The binder, a 120-residue nanobody, covered a surface of a SnoaL-like protein from Bacteroidota where a helix, an adjoining loop and several strands met, placing aromatic and aliphatic side chains among polar and charged ones.

The target sequence was: MKTPDSLNVTIAKQQVKEFCKNIEIWFNGTASGKDTLYQRISTSFDSSFAMITGDGNEINYQTFLTWLTSVYGQFPTRKIQVSDLKGYSTSHHVLVQFTEAQFTDDLITKRQSSAVFVIHQKKALWYHLVEQWAV

The starting nanobody was: QLQLQESGPGLVKPSETLSLTCTVSGGSVNSAIYYWGWIRQPPGKGLEWIGHILYFEGTGYNPSLENRVTISVDTSKNQFSLKLSSVTAADTAVYYCARRGPNGKYYDHRGQGTLVTVSS

Predicted complex (target, then binder):
């Protein structure tokens, strides 16, 4: 018997979905307010955020922000899909596992992600992310 | 000025793994916007896309090859690589590494190519 998602799991899953929508707009370069969208994306991450790419490279929050500024509008036709979201929580953290596919015309990239969120005042902040490249 | 150079064995035995490396100079494999790809041309046939990697976003593979192919990046050597497992004579081809931008429809830079023959 499946149990319903906890409140914290629901909040973290929503953050995954909202990030997907926001980053797609960012890639497309179609933000109605670029600075506002930048702040919305960047402040959804904990300042201690770090990630490990599918090739095992560590990327910290500062490198993530540099990447974010470098990709605005660079993928005008990109579409992003997230699927298979599964969440697990403790009292202070949520793990969300999901699949991400990015479609840029005929170019596709896929990854399987495990993300840890910290919950602060009913907001989920990206805390740590591990990716595996997928087929 | 960007240069791409393929390296690896020119002869591979059937059932073994084909392994090639592309060395990038004049650019960085950890680019936020450039796809690093592999294509091949079997004798007397057209070009076939094998797959690619965008450092921050992951990989994409030709569905006909995806169960046998792995593409990866080594940022310390500024290289990306191709591994194609369980090769047969059908995998004999000239292999090219290549770069493609997000706004281009075609690869904008390509190596000279290296012939890989699958033979006993």
């Amino acid at each position: 018997m499946k149990t319903p998602d906890s409140l914290n799991v629901t909040i973290a899953k929503q953050q995954v979905k909202e990030f997907c929508k926001n980053i797609e707009i960012w890639f497309n370069g179609t933000a109605s307010g670029k600075d506002t969208l930048y702040q919305r994306i960047s402040t959804s991450f904990d300042s201690s955020f770090a990630m490990i790419t599918g090739d095992g490279n560590e990327i910290n929050y500062q490198t993530f922000l540099t990447w974010l500024t470098s990709v605005y509008g660079q993928f005008p036709t990109r579409k992003i899909q997230v699927s298979d979201l599964k969440g697990y929580s403790t009292s202070h953290h949520v793990l969300v596992q999901f699949t991400e596919a990015q479609f840029t015309d005929d170019l596709i990239t896929k990854r399987q992600s495990s993300a840890v969120f910290v919950i602060h005042q009913k907001k989920a902040l990206w805390y740590h992310l591990v990716e595996q490249w997928a087929v | 000025q960007l240069q791409l150079q393929e390296s690896g064995p020119g002869l591979v035995k059937p059932s073994e793994t084909l392994s090639l490396t592309c060395t990038v100079s004049g650019g960085s494999v950890n680019s936020a916007i450039y796809y690093w790809g592999w294509i091949r041309q079997p004798p007397g046939k057209g070009l076939e896309w094998i797959g690619h990697i965008l450092y921050f976003e992951g990989t994409g593979y030709n569905p006909s090859l995806e169960n046998r192919v792995t593409i990866s990046v080594d940022t310390s050597k500024n290289q990306f690589s191709l591994k194609l497992s369980s090769v047969t004579a059908a995998d004999t081809a000239v292999y090219y590494c290549a770069r493609r931008g997000p706004n281009g429809k075609y690869y904008d830079h390509r190596g000279q190519g290296t012939l890989v023959t699958v033979s006993s």

Numbering ran sequentially along each chain rather than by an antibody scheme. All three of the binder's complementarity-determining regions (CDRs) reached the target. Each design was made from, and compared with, the best so far, termed the incumbent. All structures were predicted, and every effect came from comparing computed interfaces rather than from measurement.

## Design 1

T59K, P102A and Y107F were introduced together. Binder Thr59 in CDR2 had grazed target Thr109 and Trp133; in CDR3, Pro102 had rested against target Gln74 and Phe75, while binder Tyr107 had no consistent contact. The combination was expected to weaken the complex and was discarded. The variant could not be placed reliably, and no single mutation could be blamed.

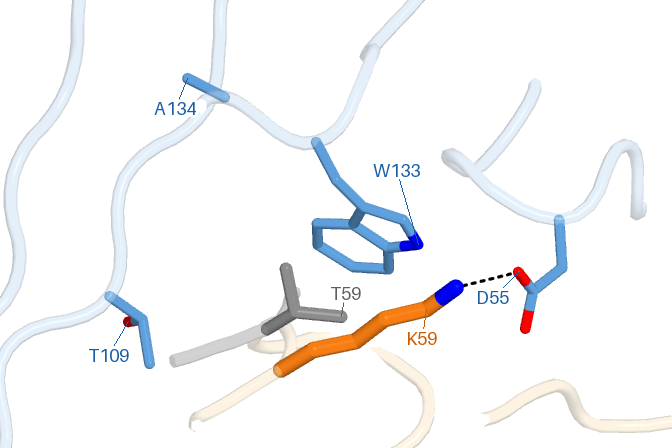
T59K is shown near target Asp55, Thr109 and Trp133, with the old side chain gray, the new one orange and target residues blue. The close-ups each come from a single predicted structure, whose polar contacts are dashed; the text follows the consensus of the predictions, so the two can differ.

## Design 2

L54E replaced a CDR2 leucine that lay against target Phe75. In short, the prediction was much worse binding. No dependable binding geometry emerged, but a carboxylate would plausibly be a poor partner for an aromatic ring, and costly to strip of water.

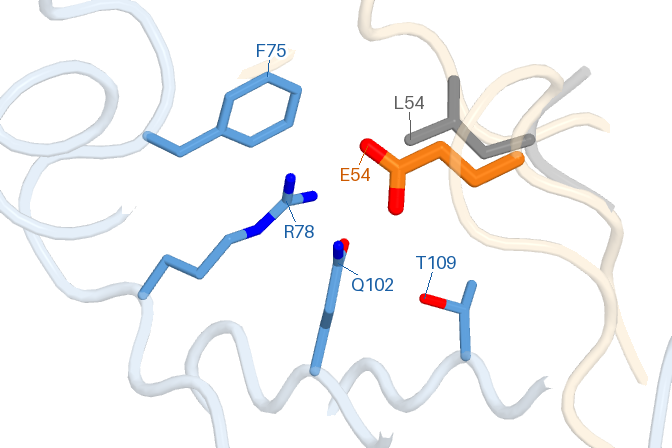
L54E, laid onto the earlier pose, is shown with target Phe75, Arg78, Gln102 and Thr109.

## Design 3

G58S added a small side chain where CDR2 had brushed target Trp133. Its computed effect was to lower affinity sharply. The new contacts were uncertain; the loop may have needed glycine's small size or its access to unusual backbone angles.

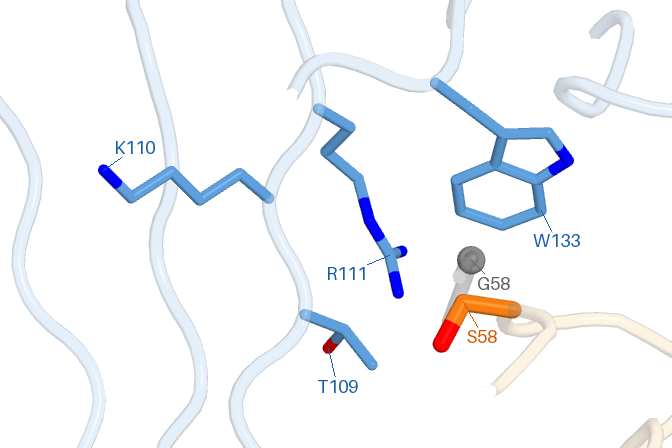
G58S is shown with target Thr109, Arg111 and Trp133.

## Design 4

This design combined Y35F, G58F and T59H. Binder Tyr35 in CDR1 had contacted target Phe75 and Leu107 and hydrogen-bonded to target Arg78. Binder Gly58 and Thr59 had skimmed target Trp133, the threonine also reaching target Thr109. The variant was predicted to bind far less strongly. Its placement was unresolved, and either the lost tyrosine hydroxyl or the added CDR2 bulk could have contributed.

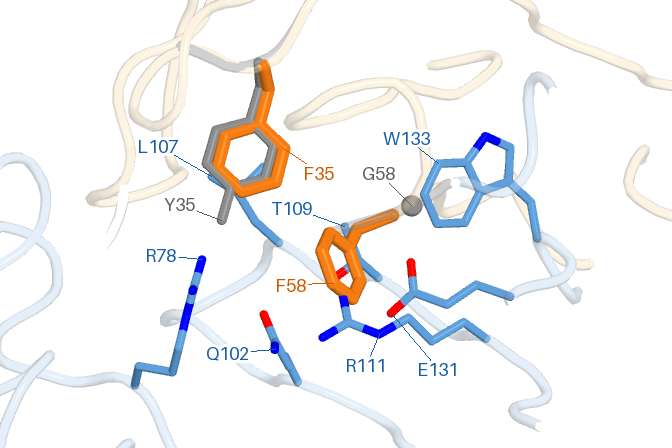
G58F and Y35F, laid onto the earlier pose, are shown with target Arg78, Leu107, Thr109 and Trp133.

## Design 5

R100F exchanged a CDR3 arginine that formed a salt bridge with target Asp106. According to the model, it probably lowered affinity greatly. No reliable complex was obtained, but phenylalanine cannot pair with a carboxylate, making the lost charge a likely cause.

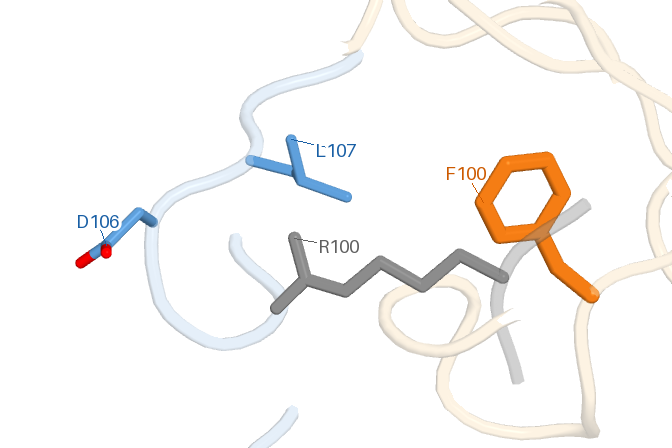
R100F is shown with target Asp106 and Leu107.

## Design 6

G60Q placed glutamine at a CDR2 position that had made no lasting target contact. It was expected to strengthen the complex, and the design became the incumbent. Binder Gln60 hydrogen-bonded to target Thr109 and the backbone of target Ile108. An amide reaching this strand apparently outweighed the packing that binder Tyr35 and Leu54 lost against target Phe75.

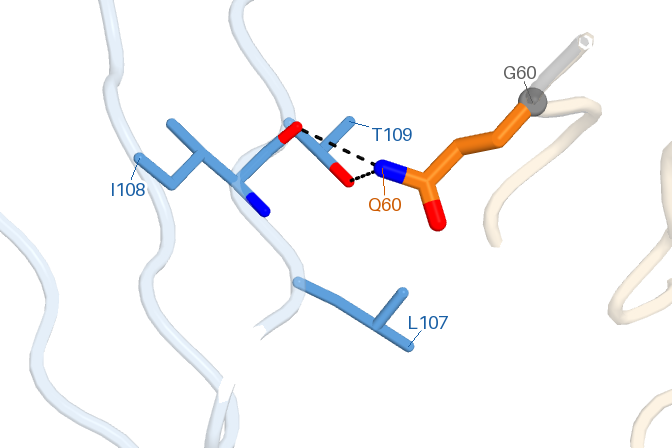
G60Q is shown with target Leu107, Ile108 and Thr109, the old binder laid onto the new pose.

## Design 7

G101R replaced a CDR3 glycine with no regular partner on the target. Put briefly, much worse binding was predicted. The model settled on no trustworthy arrangement; the loop, as it then stood, may have accommodated arginine poorly.

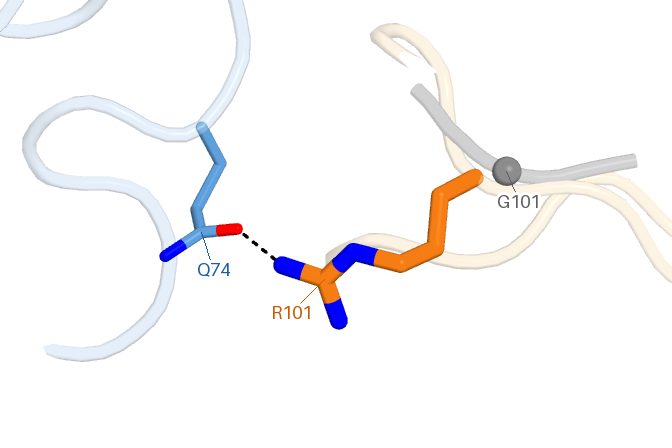
G101R is shown with target Gln74.

## Design 8

S31N altered a CDR1 serine that had not consistently touched the target. The modelled result was a large drop in affinity. The variant's orientation was uncertain, and the contacts offered no explanation.

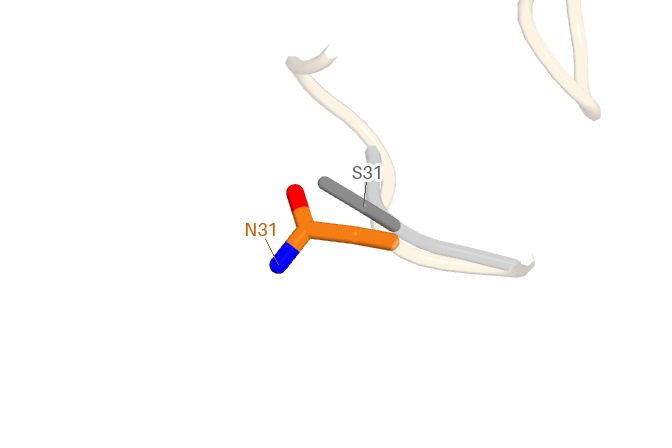
S31N is shown with no target residue close enough to draw.

## Design 9

Y35F, T59S and P102N came next. In the incumbent, Tyr35 lay against target Leu107, Thr59 lightly touched target Asp55 and Trp133, and Pro102 met target Phe75. By prediction, the variant probably bound far less strongly. Its contacts could not be established, and the losses of the tyrosine hydroxyl, threonine methyl and rigid proline ring could not be weighed separately.

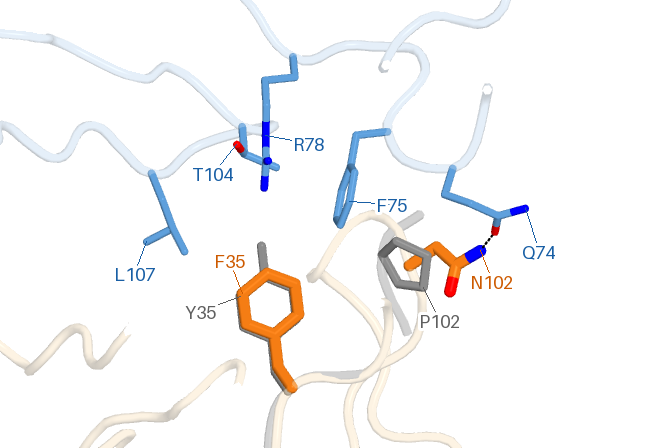
P102N and Y35F are shown with target Gln74, Phe75, Arg78 and Leu107.

## Design 10

A32V enlarged a CDR1 alanine in glancing contact with target Trp67, Ser70, Val71 and Phe75. The model indicated that affinity probably fell steeply. No credible binding mode was found, although a branched side chain may have crowded the target helix.

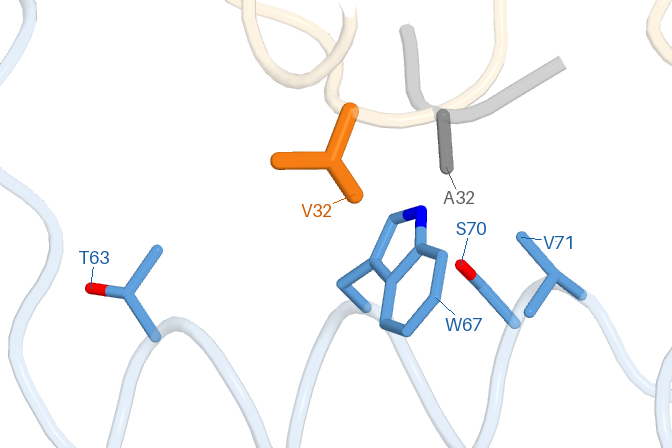
A32V is shown with target Thr63, Trp67, Ser70 and Val71.

## Design 11

This design joined A32W, E57D and G58W. Binder Ala32 had bordered the target helix, and binder Gly58 had grazed target Asp55 and Trp133. Glu57 in CDR2 had formed a salt bridge with target Arg78 and a backbone hydrogen bond to target Arg111. The mutations were expected to weaken the complex severely. The geometry remained doubtful, with crowding by the tryptophans and a shortened acid both possible causes.

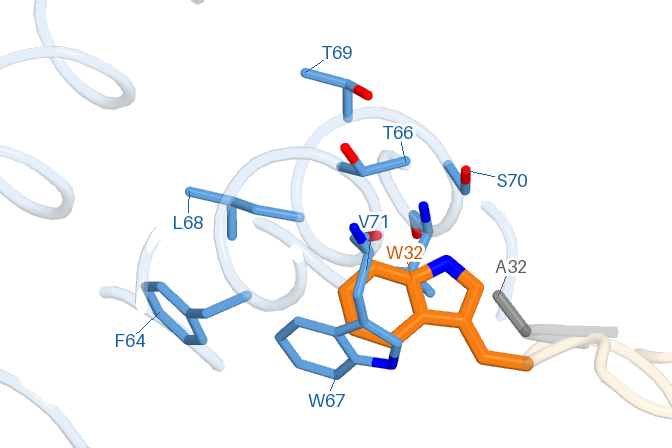
A32W, laid onto the earlier pose, is shown with target Trp67, Ser70, Val71 and their neighbours.

## Design 12

G58Q put a flexible polar residue in place of the glycine beside target Asp55 and Trp133. The prediction, in brief, was much worse binding. As with serine, no convincing complex formed, suggesting that this position tolerated side chains poorly.

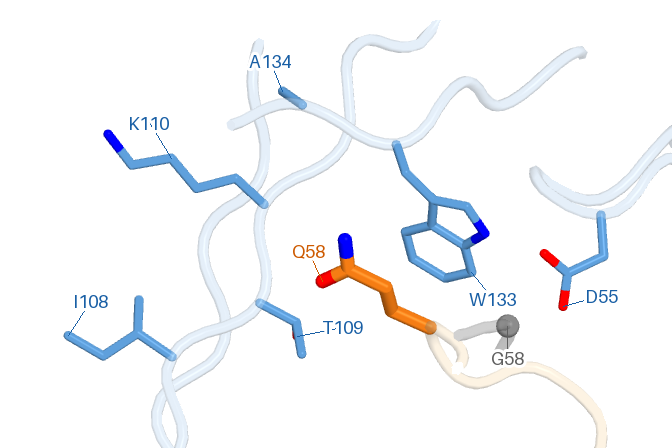
G58Q is shown with target Asp55, Thr109 and Trp133.

## Design 13

E57D alone shortened the binder residue that engaged target Arg78 and Arg111. Its computed effect was a steep loss of affinity. The new interface could not be defined. Because aspartate kept the charge with one methylene fewer, the salt bridge probably depended on reach.

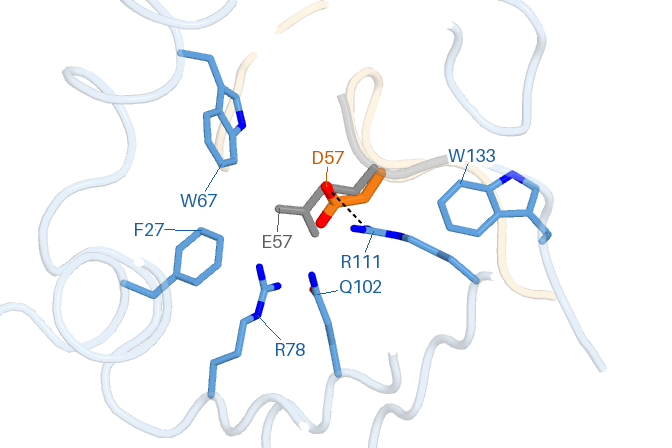
E57D is shown with target Arg78, Gln102, Arg111 and nearby aromatic residues.

## Design 14

A32D, I33V and G58L were combined. Ile33 in CDR1 had rested against target Gln74 and Phe75, while binder Ala32 had skimmed the target helix and binder Gly58 had brushed target Asp55 and Trp133. The variant was predicted to bind less strongly and was set aside. It docked differently: binder Asp32 met target Phe75 and formed a salt bridge with target Arg78, binder Val33 only grazed target Leu107, Arg111 and Trp133, and binder Leu58 had no stable partner. The new ion pair seemingly did not repay the loss of the earlier arrangement.

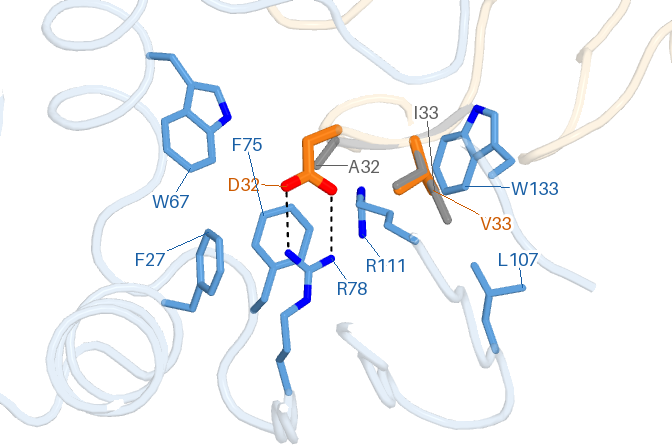
A32D and I33V are shown with target Phe75, Arg78, Leu107, Arg111 and Trp133, the old binder laid onto the new pose.

## Design 15

G101R, P102T and N103T changed consecutive CDR3 residues. The glycine had lacked a regular contact, the proline had lain against target Phe75, and the asparagine against target Pro76. According to the model, the set probably raised affinity, and it joined G60Q in the incumbent.

All three new residues engaged target Gln74: Arg101 by a hydrogen bond, Thr102 by a hydrogen bond to its backbone, and Thr103 by packing. Binder Thr102, Leu54 and Glu57 lay against target Phe75, whereas binder Ile33 left it, and binder Tyr35 and His52 lost their packing with target Leu107. Since G101R alone had fared badly, the neighbouring mutations may have let the loop present the arginine productively.

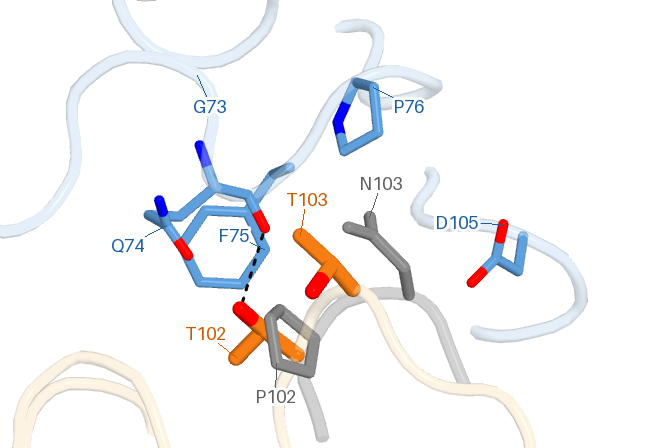
P102T and N103T are shown with target Gln74, Phe75 and Pro76.

## Design 16

T59A trimmed a CDR2 threonine that by then had no persistent target contact. It was expected to strengthen the complex and was retained. Alanine likewise had no regular partner, and binder Glu57 lost its packing with target Phe75, so the contacts did not explain the gain.

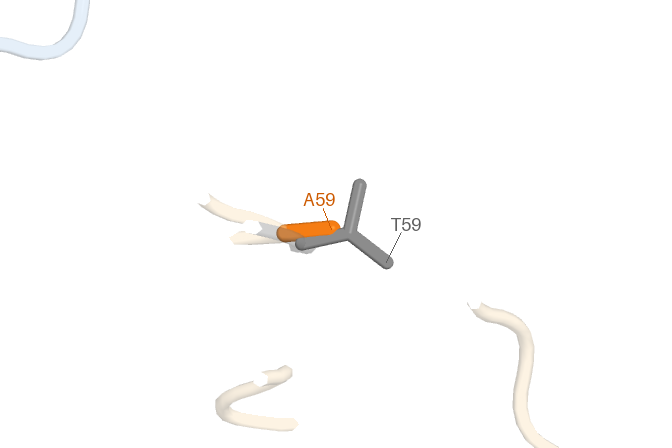
T59A is shown with no target residue close enough to draw.

## Design 17

Q60G, T102A and T103N were made together. Binder Gln60 had by then leaned on target Leu107, binder Thr102 had engaged target Phe75 and the Gln74 backbone, and binder Thr103 had met target Gln74. In short, much worse binding was predicted, and the incumbent stood.

Binder Gly60 made no lasting contact, and binder Ala102 kept target Phe75 but lost the hydrogen bond. These losses apparently outweighed new hydrogen bonds from binder Asn103 to target Gln74 and from the binder's Glu57 backbone to target Arg111, although no mutation's share could be isolated.

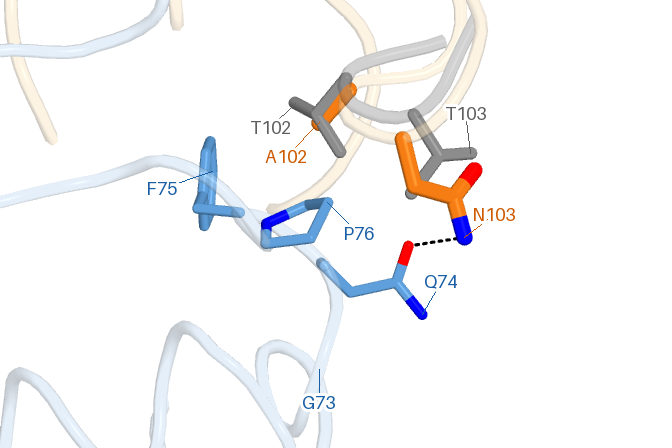
T103N and T102A are shown with target Gly73, Gln74, Phe75 and Pro76.

## What the predictions favoured

Design 16 was the best overall, carrying G60Q, G101R, P102T, N103T and T59A. Its interface was modelled with confidence, and its predicted binding was far better than that of the starting nanobody.

Its sequence was: QLQLQESGPGLVKPSETLSLTCTVSGGSVNSAIYYWGWIRQPPGKGLEWIGHILYFEGAQYNPSLENRVTISVDTSKNQFSLKLSSVTAADTAVYYCARRRTTGKYYDHRGQGTLVTVSS

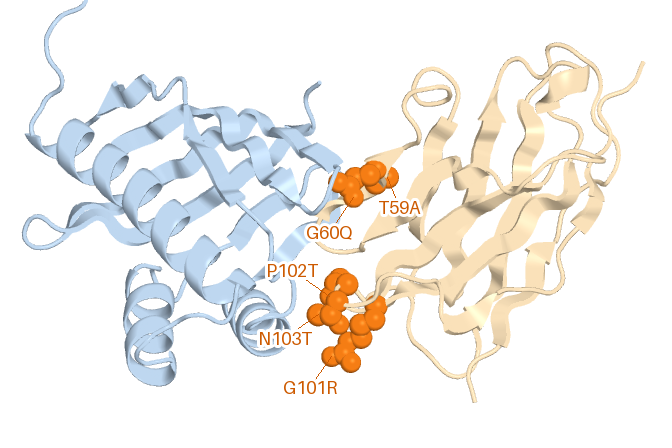
The final complex is shown with the target pale blue, the binder pale orange and side chains that differ from the start as orange spheres.

The predictions favoured a binder that gripped the target loop at Gln74 and Phay75 with both hydrogen bonds and packing. Binder Arg101, Thr102 and Thr103 did so as a set, supported by the aliphatic Ile33 and Leu54. In CDR2, they favoured a full-length glutamate at 57 to reach target Arg78, glutamine at 60 beside the strand bearing target Leu107, and alanine over threonine at 59. Two binder aromatics, never varied, completed the interface: Tyr55 against target Asn57, and Phe56 against target Ile59, Thr63 and Trp67. Binder Arg100 appeared worth keeping, although its salt bridge was not among the final contacts.

The predictions disfavoured an acid at binder position 54, a shorter acid at 57, asparagine at 31, and arginine at 101 without the neighbouring mutations. Every design that enlarged binder Ala32 or Gly58 also fared worse, so both positions appeared best left small.